# A nanobody against a Planctomycetota thiamine-binding domain protein

The starting design was a 114-residue nanobody that sat against a helical surface of a thiamine-binding protein domain-containing protein from Planctomycetota.

Target sequence: MRVQAEVSLYPLRTGKLSGPVKEFCDVLRSHGLSVETRSMSTLVTGESDKLFDAVKEGFDVAAQRTEIVIDCRISNACPEAAGQKLTENERVD

Starting nanobody: QVQLVESGGGLVQAEGSLRLSCLVSGDVSDIHFMGWYRQAPGKQREFVARITDDDGTYYADSVRGRFTISKDNSKKTLYLQMGSLQPEDTAVYYCRLLSENSYWGQGTQVTVSS

Co-folded model of the target and the binder:
């Protein structure tokens, strides 16, 4: 199902400032998610399975650099209603 | 369009060494944010080593101190120097390039005999 999320990555230690946020966003995009950086968060849209897989990998990549916190809000109330069809029934066959 | 080709795998005795190479070809201007992964028979693919955008290197605990990741941007090649190899290092090794898309090589077999 399609979802949207606001995701923020907070590195807790100083070290190399290579762009851990950029790398995190690259991981999310590599899973086929749409990623838009905003002033206080990152807006992410795509399929729910891809979102959770991508956040798992993004956490692992960032956590190898330093201690981190990820803050996520995830919703299936997406503004895709014009293009989304609901599958009602007939799953038996 | 990006392609990754691993090479350098083979059969080696325990405590031996191998160097893997991963040639990156296609529409790529620079190699950064790359890594090595491995998959043993019947197991999930696991992380081995990574180079980040700032050339930082990171290793799985099981290979730290024995393996060294490096790159050569002029040759578009990622390397994994594997030393003090043990039978549990036996796996298919894959290189990966992280970008807007995730690219994987086809893998190279490493077999460590006791």
């Amino acid at each position: 199902m399609r979802v949207q999320a606001e995701v923020s990555l907070y590195p807790l230690r100083t070290g190399k400032l290579s762009g851990p946020v950029k790398e995190f966003c690259d991981v999310l995009r590599s899973h086929g998610l749409s990623v838009e950086t905003r002033s206080m968060s990152t807006l992410v849209t795509g399929e729910s399975d891809k979102l959770f897989d991508a956040v798992k990998e993004g956490f692992d990549v960032a956590a190898q650099r330093t201690e981190i916190v990820i803050d996520c809000r995830i919703s299936n109330a997406c503004p895709e209603a014009a293009g989304q069809k609901l599958t009602e029934n007939e799953r038996v066959d | 369009q990006v392609q990754l080709v691993e090479s350098g795998g083979g059969l080696v005795q325990a405590e031996g060494s191998l160097r893997l190479s991963c040639l990156v070809s296609g529409d790529v201007s620079d190699i950064h944010f790359m890594g090595w992964y491995r998959q043993a028979p019947g197991k999930q693919r696991e992380f081995v080593a990574r180079i980040t955008d700032d050339d930082g290197t990171y290793y799985a605990d099981s290979v730290r101190g024995r393996f060294t990741i490096s790159k050569d941007n002029s040759k578009k090649t990622l390397y994994l120097q594997m030393g003090s190899l043990q039978p549990e290092d036996t796996a298919v090794y894959y290189c990966r390039l992280l970008s807007e898309n995730s690219y994987w090589g086809q893998g190279t077999q490493v077999t460590v005999s006791s």

Numbering runs sequentially along each chain, without an antibody scheme. All structures and outcomes here come from computer prediction, and real binding may differ.

The binder's F33 (CDR1) lay across the target's E23, D26, V27 and V61, with L98 (CDR3) also against V27. In CDR2, R50 hydrogen-bonded to target Q64 and T52 to R65, while Y58 rested against both. Salt bridges joined binder D53, D54 and R96 to target K22, R65 and E57, respectively. Both aspartates also sat near the like-charged target E23.

## 1. T52S and L98V

The predicted effect of T52S with L98V on binding was unfavorable. Binder T52 had touched target E23 and R65, and L98 had covered V27. With both side chains shortened, the nanobody could not be placed reliably, perhaps for lack of packing.

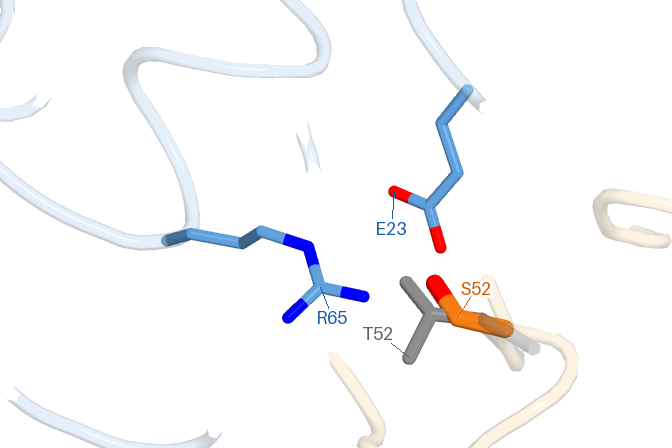
T52S near target E23 and R65, laid onto the earlier pose, with the old side chain gray, the new one orange and target residues blue. Only one of the repeated predictions is pictured each time, with dashes for its possible hydrogen bonds; a bond that most other predictions lack is treated as absent in the text.

## 2. F33Y and T52I

Swapping in F33Y and T52I was expected to leave a much weaker binder. No dependable pose emerged. Tyrosine added a hydroxyl to the ring facing target V27 and V61, and isoleucine removed the one that bonded to R65; either could have been responsible.

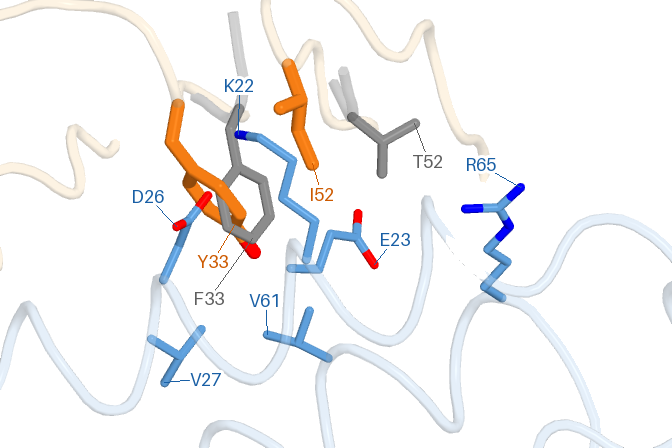
F33Y and T52I with target E23, D26, V27, V61 and R65.

## 3. T52Y

T52Y made the nanobody bind better in the model. The ring kept contact with target E23 and R65 and reached V61, trading threonine's hydrogen bond to R65 for one to the V61 backbone. That extra reach probably helped, as may the easing of repulsion between binder D54 and target E23. This became the best design so far.

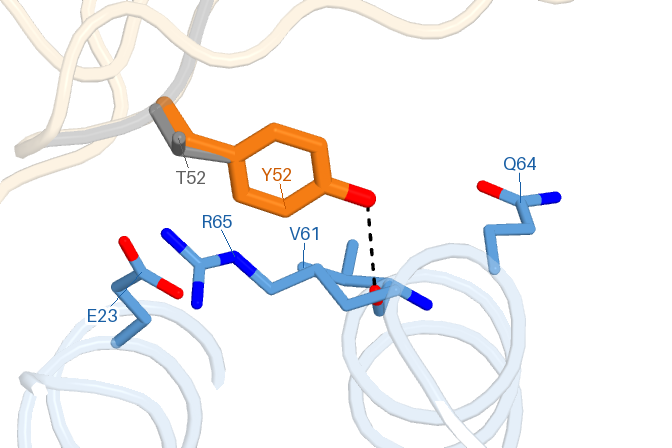
T52Y among target E23, V61, Q64 and R65.

## 4. F33M and S102L

With F33M and S102L, the mutant was predicted to underperform the best design so far. Methionine only grazed target V61, giving up the ring's broad footprint, while L102 in CDR3 met S30 as serine had. Binder H32 gained contacts with target K22, E23 and D26, but D53 lost its bridge to K22.

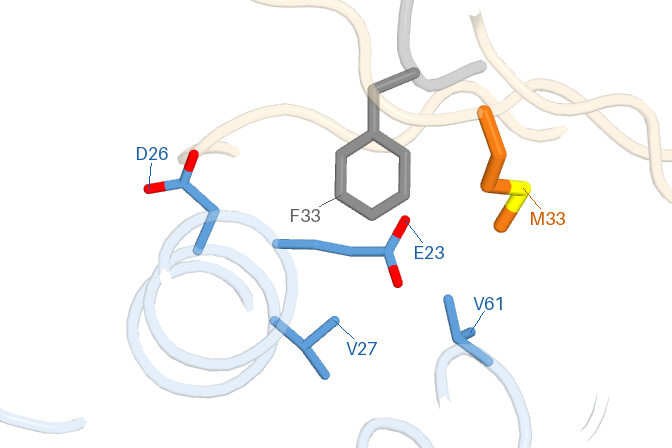
F33M facing target E23, D26, V27 and V61.

## 5. D54G and Y58L

For D54G with Y58L, the computed verdict was strongly unfavorable. The pair removed the carboxylate that bridged to target R65 and the ring that lay against Q64. The binding mode became uncertain, and the two losses could not be separated.

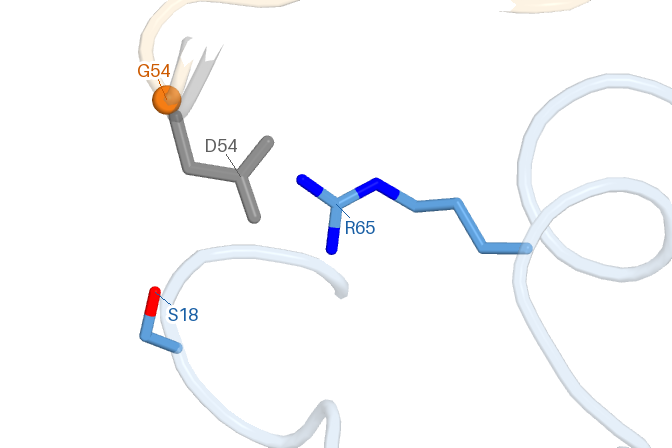
D54G near target S18 and R65, overlaid on the earlier pose.

## 6. Y52G and R96H

Introducing Y52G and R96H weakened predicted binding. Glycine discarded the ring reaching target V61. Histidine, shorter and mostly neutral, was probably a poor substitute for an arginine that bonded to both S30 and E57 of the target. No trustworthy pose remained.

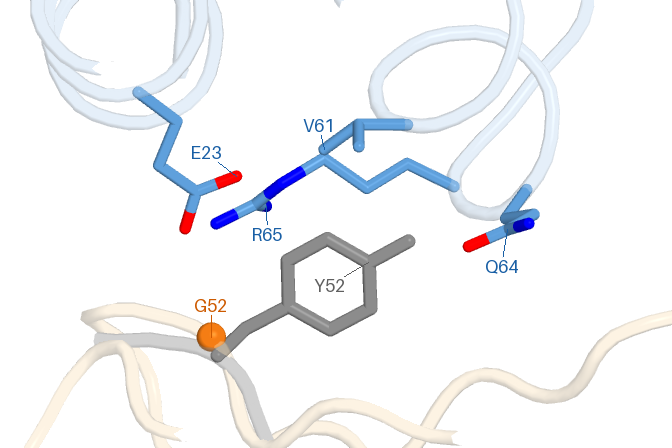
Y52G with target E23, V61, Q64 and R65.

## 7. R50I

R50I made the nanobody a poorer binder in the prediction. Isoleucine preserved contact with target V61 but could not hydrogen-bond to Q64. Binder Y52 picked up a bond to Q64, apparently without making up for the arginine's polar tip.

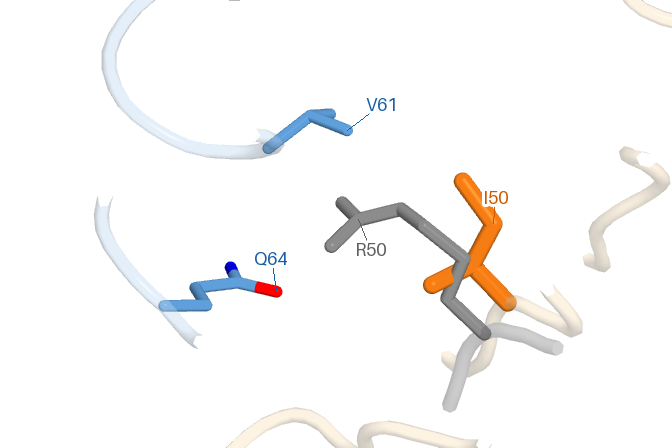
R50I beside target V61 and Q64.

## 8. Y52L and D54S

Carrying Y52L and D54S, the mutant was expected to fall far short of the best design so far. Leucine had no hydroxyl for the target's V61 backbone, and serine had no charge for R65. The model could not settle on an arrangement.

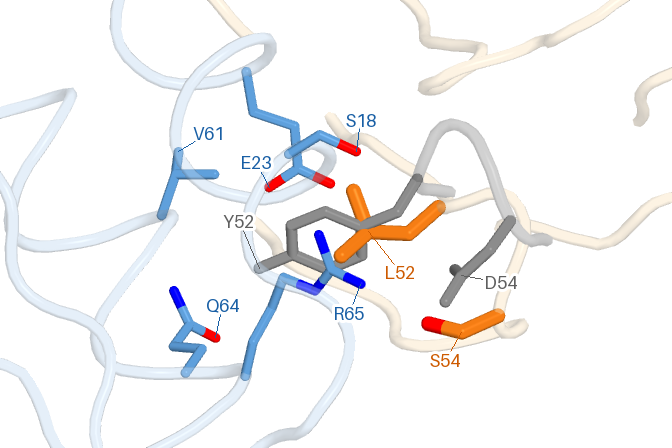
Y52L and D54S with target S18, E23, V61, Q64 and R65.

## 9. L98N and S99H

L98N with S99H was predicted to be very unfavorable. Asparagine put a polar amide where leucine had met target V27, and histidine added bulk where serine had just brushed D26. The placement was too uncertain to read new contacts.

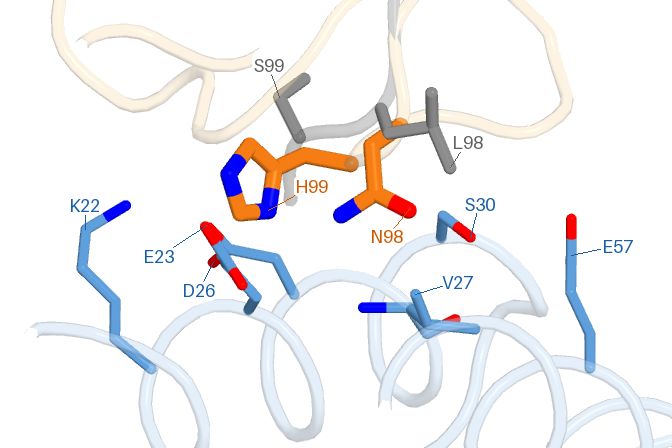
L98N and S99H superimposed on the earlier pose, near target D26, V27 and S30.

## 10. F33Y and S102P

Swapping in F33Y and S102P left predicted binding about the same, and the mutations were not kept. The pose shifted: Y33 stayed against target V61 and hydrogen-bonded to E57, but left E23, D26 and V27. P102 still met S30. As in mutant 4, binder H32 gained contacts while D53 lost them, so gains and losses may have balanced.

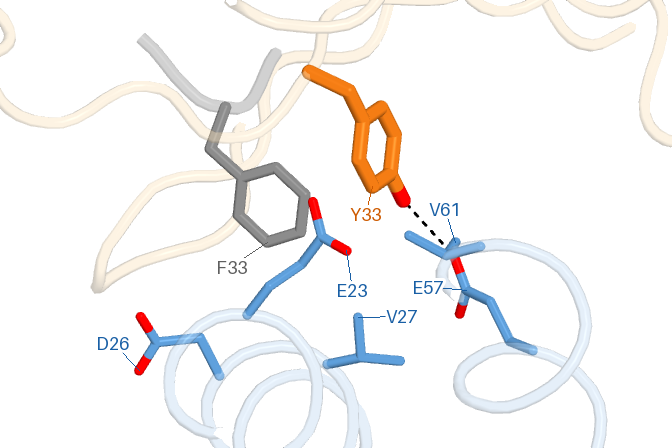
F33Y with target E23, D26, V27, E57 and V61.

## 11. F33G and Y52R

F33G with Y52R made modelled binding much worse. Both rings against target V61 were gone, and the new arginine could have brought positive charge close to R65. No convincing pose was found.

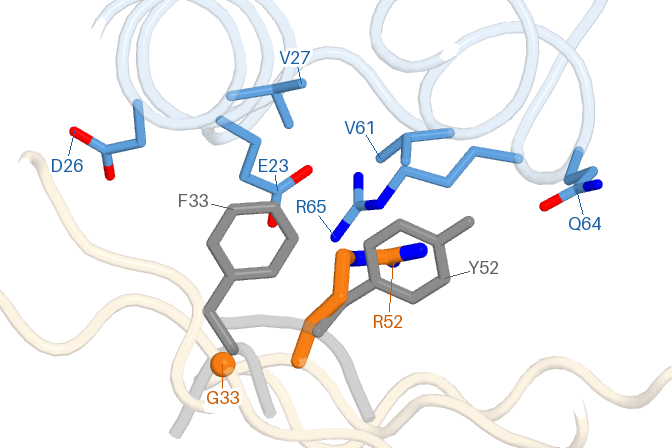
Y52R and F33G on the earlier pose, with target E23, V27, V61 and R65.

## 12. S29P and Y52T

With S29P and Y52T, the mutant appeared in the model to trail the best design so far. Position 29 in CDR1 had no persistent target contact either way. Threonine kept target E23 but lost V61 and R65, and binder D54 again sat near E23, which suggested that losing tyrosine was the cost.

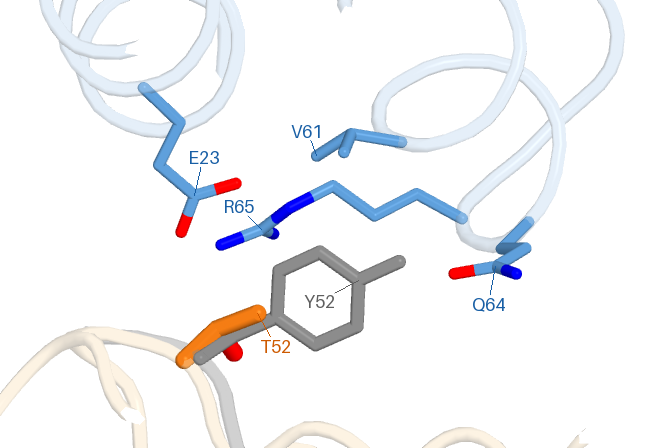
Y52T with target E23, V61, Q64 and R65.

## 13. R50K and S102Q

The prediction for R50K with S102Q was strongly unfavorable. Lysine kept the charge but lacked the guanidinium that had bonded to target Q64, while glutamine lengthened the residue beside S30. Without a reliable pose, the cause stayed open.

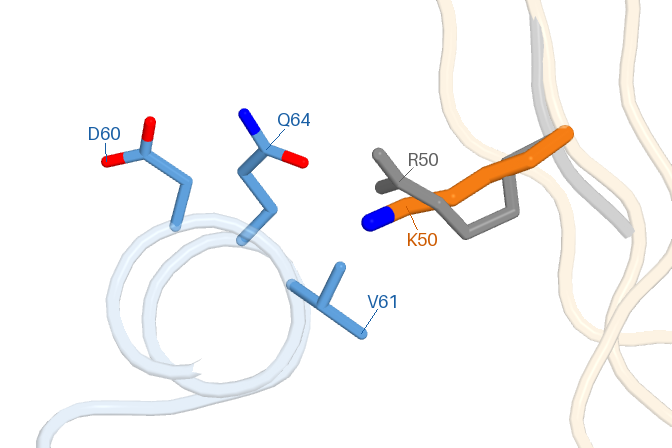
R50K near target D60, V61 and Q64, placed on the earlier pose.

## 14. Y52T and E100P

Substituting Y52T and E100P was expected to give a weaker binder. Threonine again touched only target E23. In CDR3, proline lost the glutamate's faint contact with target R29, and binder S99 settled against D26, apparently too little to offset the missing ring.

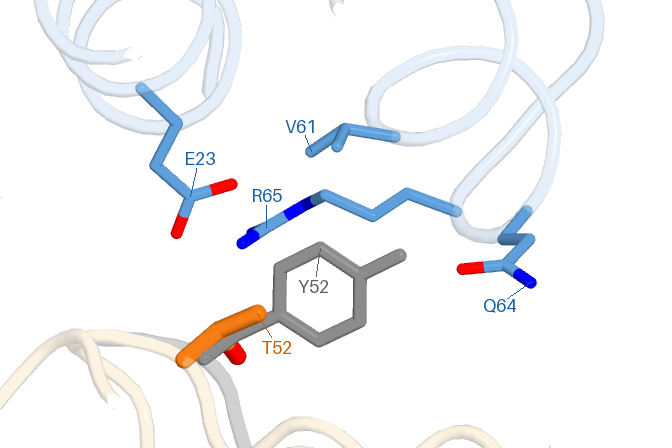
Y52T shown against target E23, V61, Q64 and R65.

## 15. Y52T and S102M

Y52T with S102M improved predicted binding. The pose shifted, and T52 now hydrogen-bonded to target Q64 and lay against R65. Binder H32 engaged target E23 and D26, while D53 let go of K22.

This became the best design so far. It differed from the start only by S102M, implicating methionine, although its contact with target S30, shared with serine, did not explain the gain.

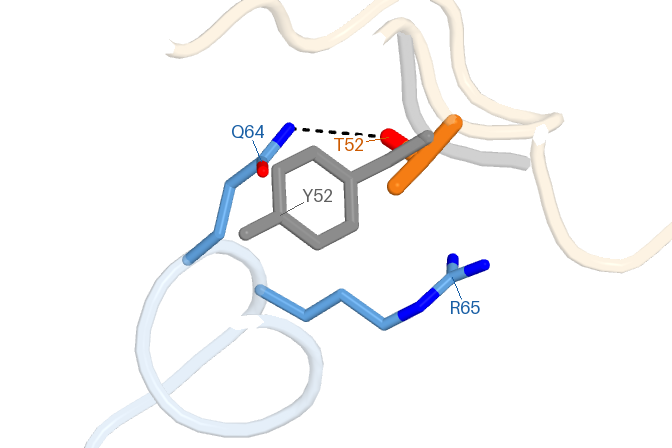
Y52T with target Q64 and R65, the old binder laid onto the new pose.

## 16. E100K and M102S

With E100K and M102S, the mutant was predicted to outbind the best design so far, and it took over that place. S102 still met target S30. E100 had skimmed target K22 and D26, and K100 skimmed only D26, so the charge reversal may have suited that acidic neighbor without forming a salt bridge. Binder H32 gained contact with target K22, and Y58 bonded to the Q64 backbone as T52 and G56 lost their bonds to Q64.

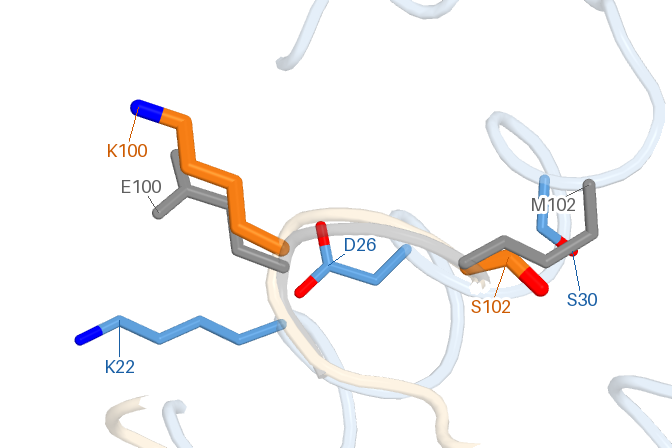
M102S and E100K near target K22, D26 and S30.

## 17. R50Y and S102D

R50Y with S102D was strongly unfavorable for computed binding. Tyrosine kept target V61 and bonded to E57, but the hydrogen bonds from binder R50 and Y58 to Q64 disappeared. D102 still touched target S30. Together the mutations also made the binder more negative, which may have suited this partly acidic surface poorly.

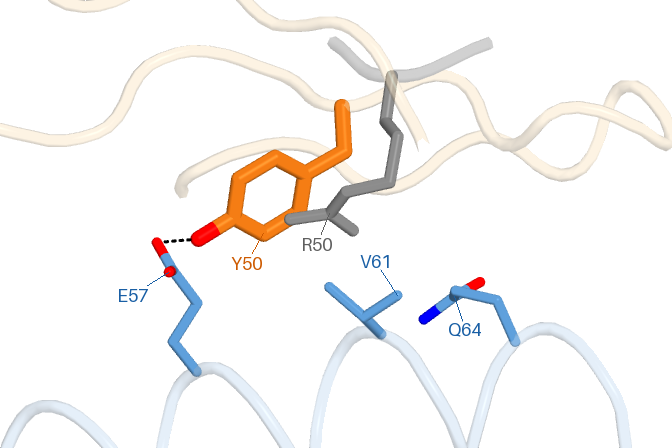
R50Y with target E57, V61 and Q64.

## 18. F33I and L98Y

Swapping in F33I and L98Y was predicted to weaken binding greatly. Both original residues had covered target V27, with F33 extending to V61 and L98 to D26. The replacements probably fitted that patch badly, though no pose was firm enough to show how.

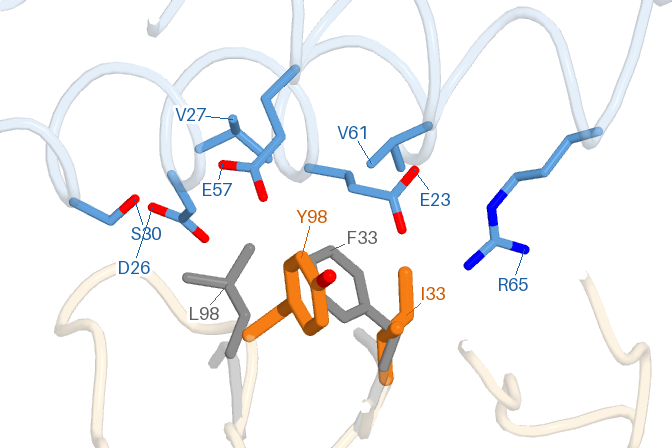
L98Y and F33I overlaid on the earlier pose, with target D26, V27 and V61.

## 19. L98N

L98N alone made predicted binding far worse. Leucine had pressed against target D26 and V27, whereas asparagine only skimmed those residues and S30. The position seemed to need nonpolar bulk, and this mutation may have been enough to explain mutant 9.

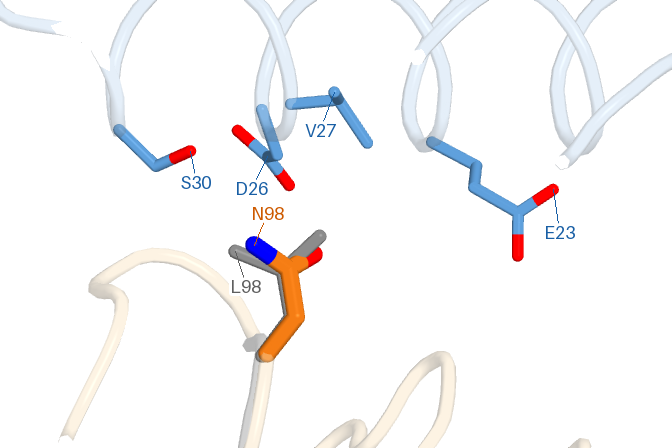
L98N with target E23, D26, V27 and S30.

## What the target wants

The best design overall was mutant 16, with a confidently modelled interface and far better predicted binding than the start.

Final nanobody: QVQLVESGGGLVQAEGSLRLSCLVSGDVSDIHFMGWYRQAPGKQREFVARITDDDGTYYADSVRGRFTISKDNSKKTLYLQMGSLQPEDTAVYYCRLLSKNSYWGQGTQVTVSS

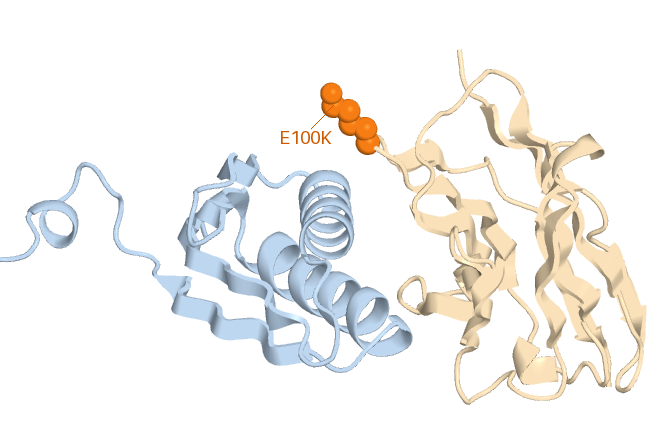
The final complex, with the target pale blue, the binder pale orange and side chains differing from the start as orange spheres.

Positions 52 and 102 had returned to their original residues, so E100K alone accounted for the net predicted gain, despite hardly touching the target.

The predictions favored a hydrophobic center, with binder F33 and L98 covering target V27 and V61. Around it they favored polar partners: binder R50 and Y58 for target Q64, R96 for E57 and S30, Y37 for E57, H32 for D26, and D53 and D54 for R65. Of these, only R50 was changed on its own, so the evidence for the others was less direct.

Lysine was preferred to glutamate at binder position 100, near target D26. Position 52 depended on context: tyrosine was favored in the original pose, while threonine served in the shifted one. Position 102 kept contact with target S30 through several side chains.

The predictions argued most clearly against putting a polar amide at binder position 98 or replacing R50 with a purely nonpolar residue. Paired mutations that removed the ring at 33 or the charge at 54 also consistently lowered predicted binding.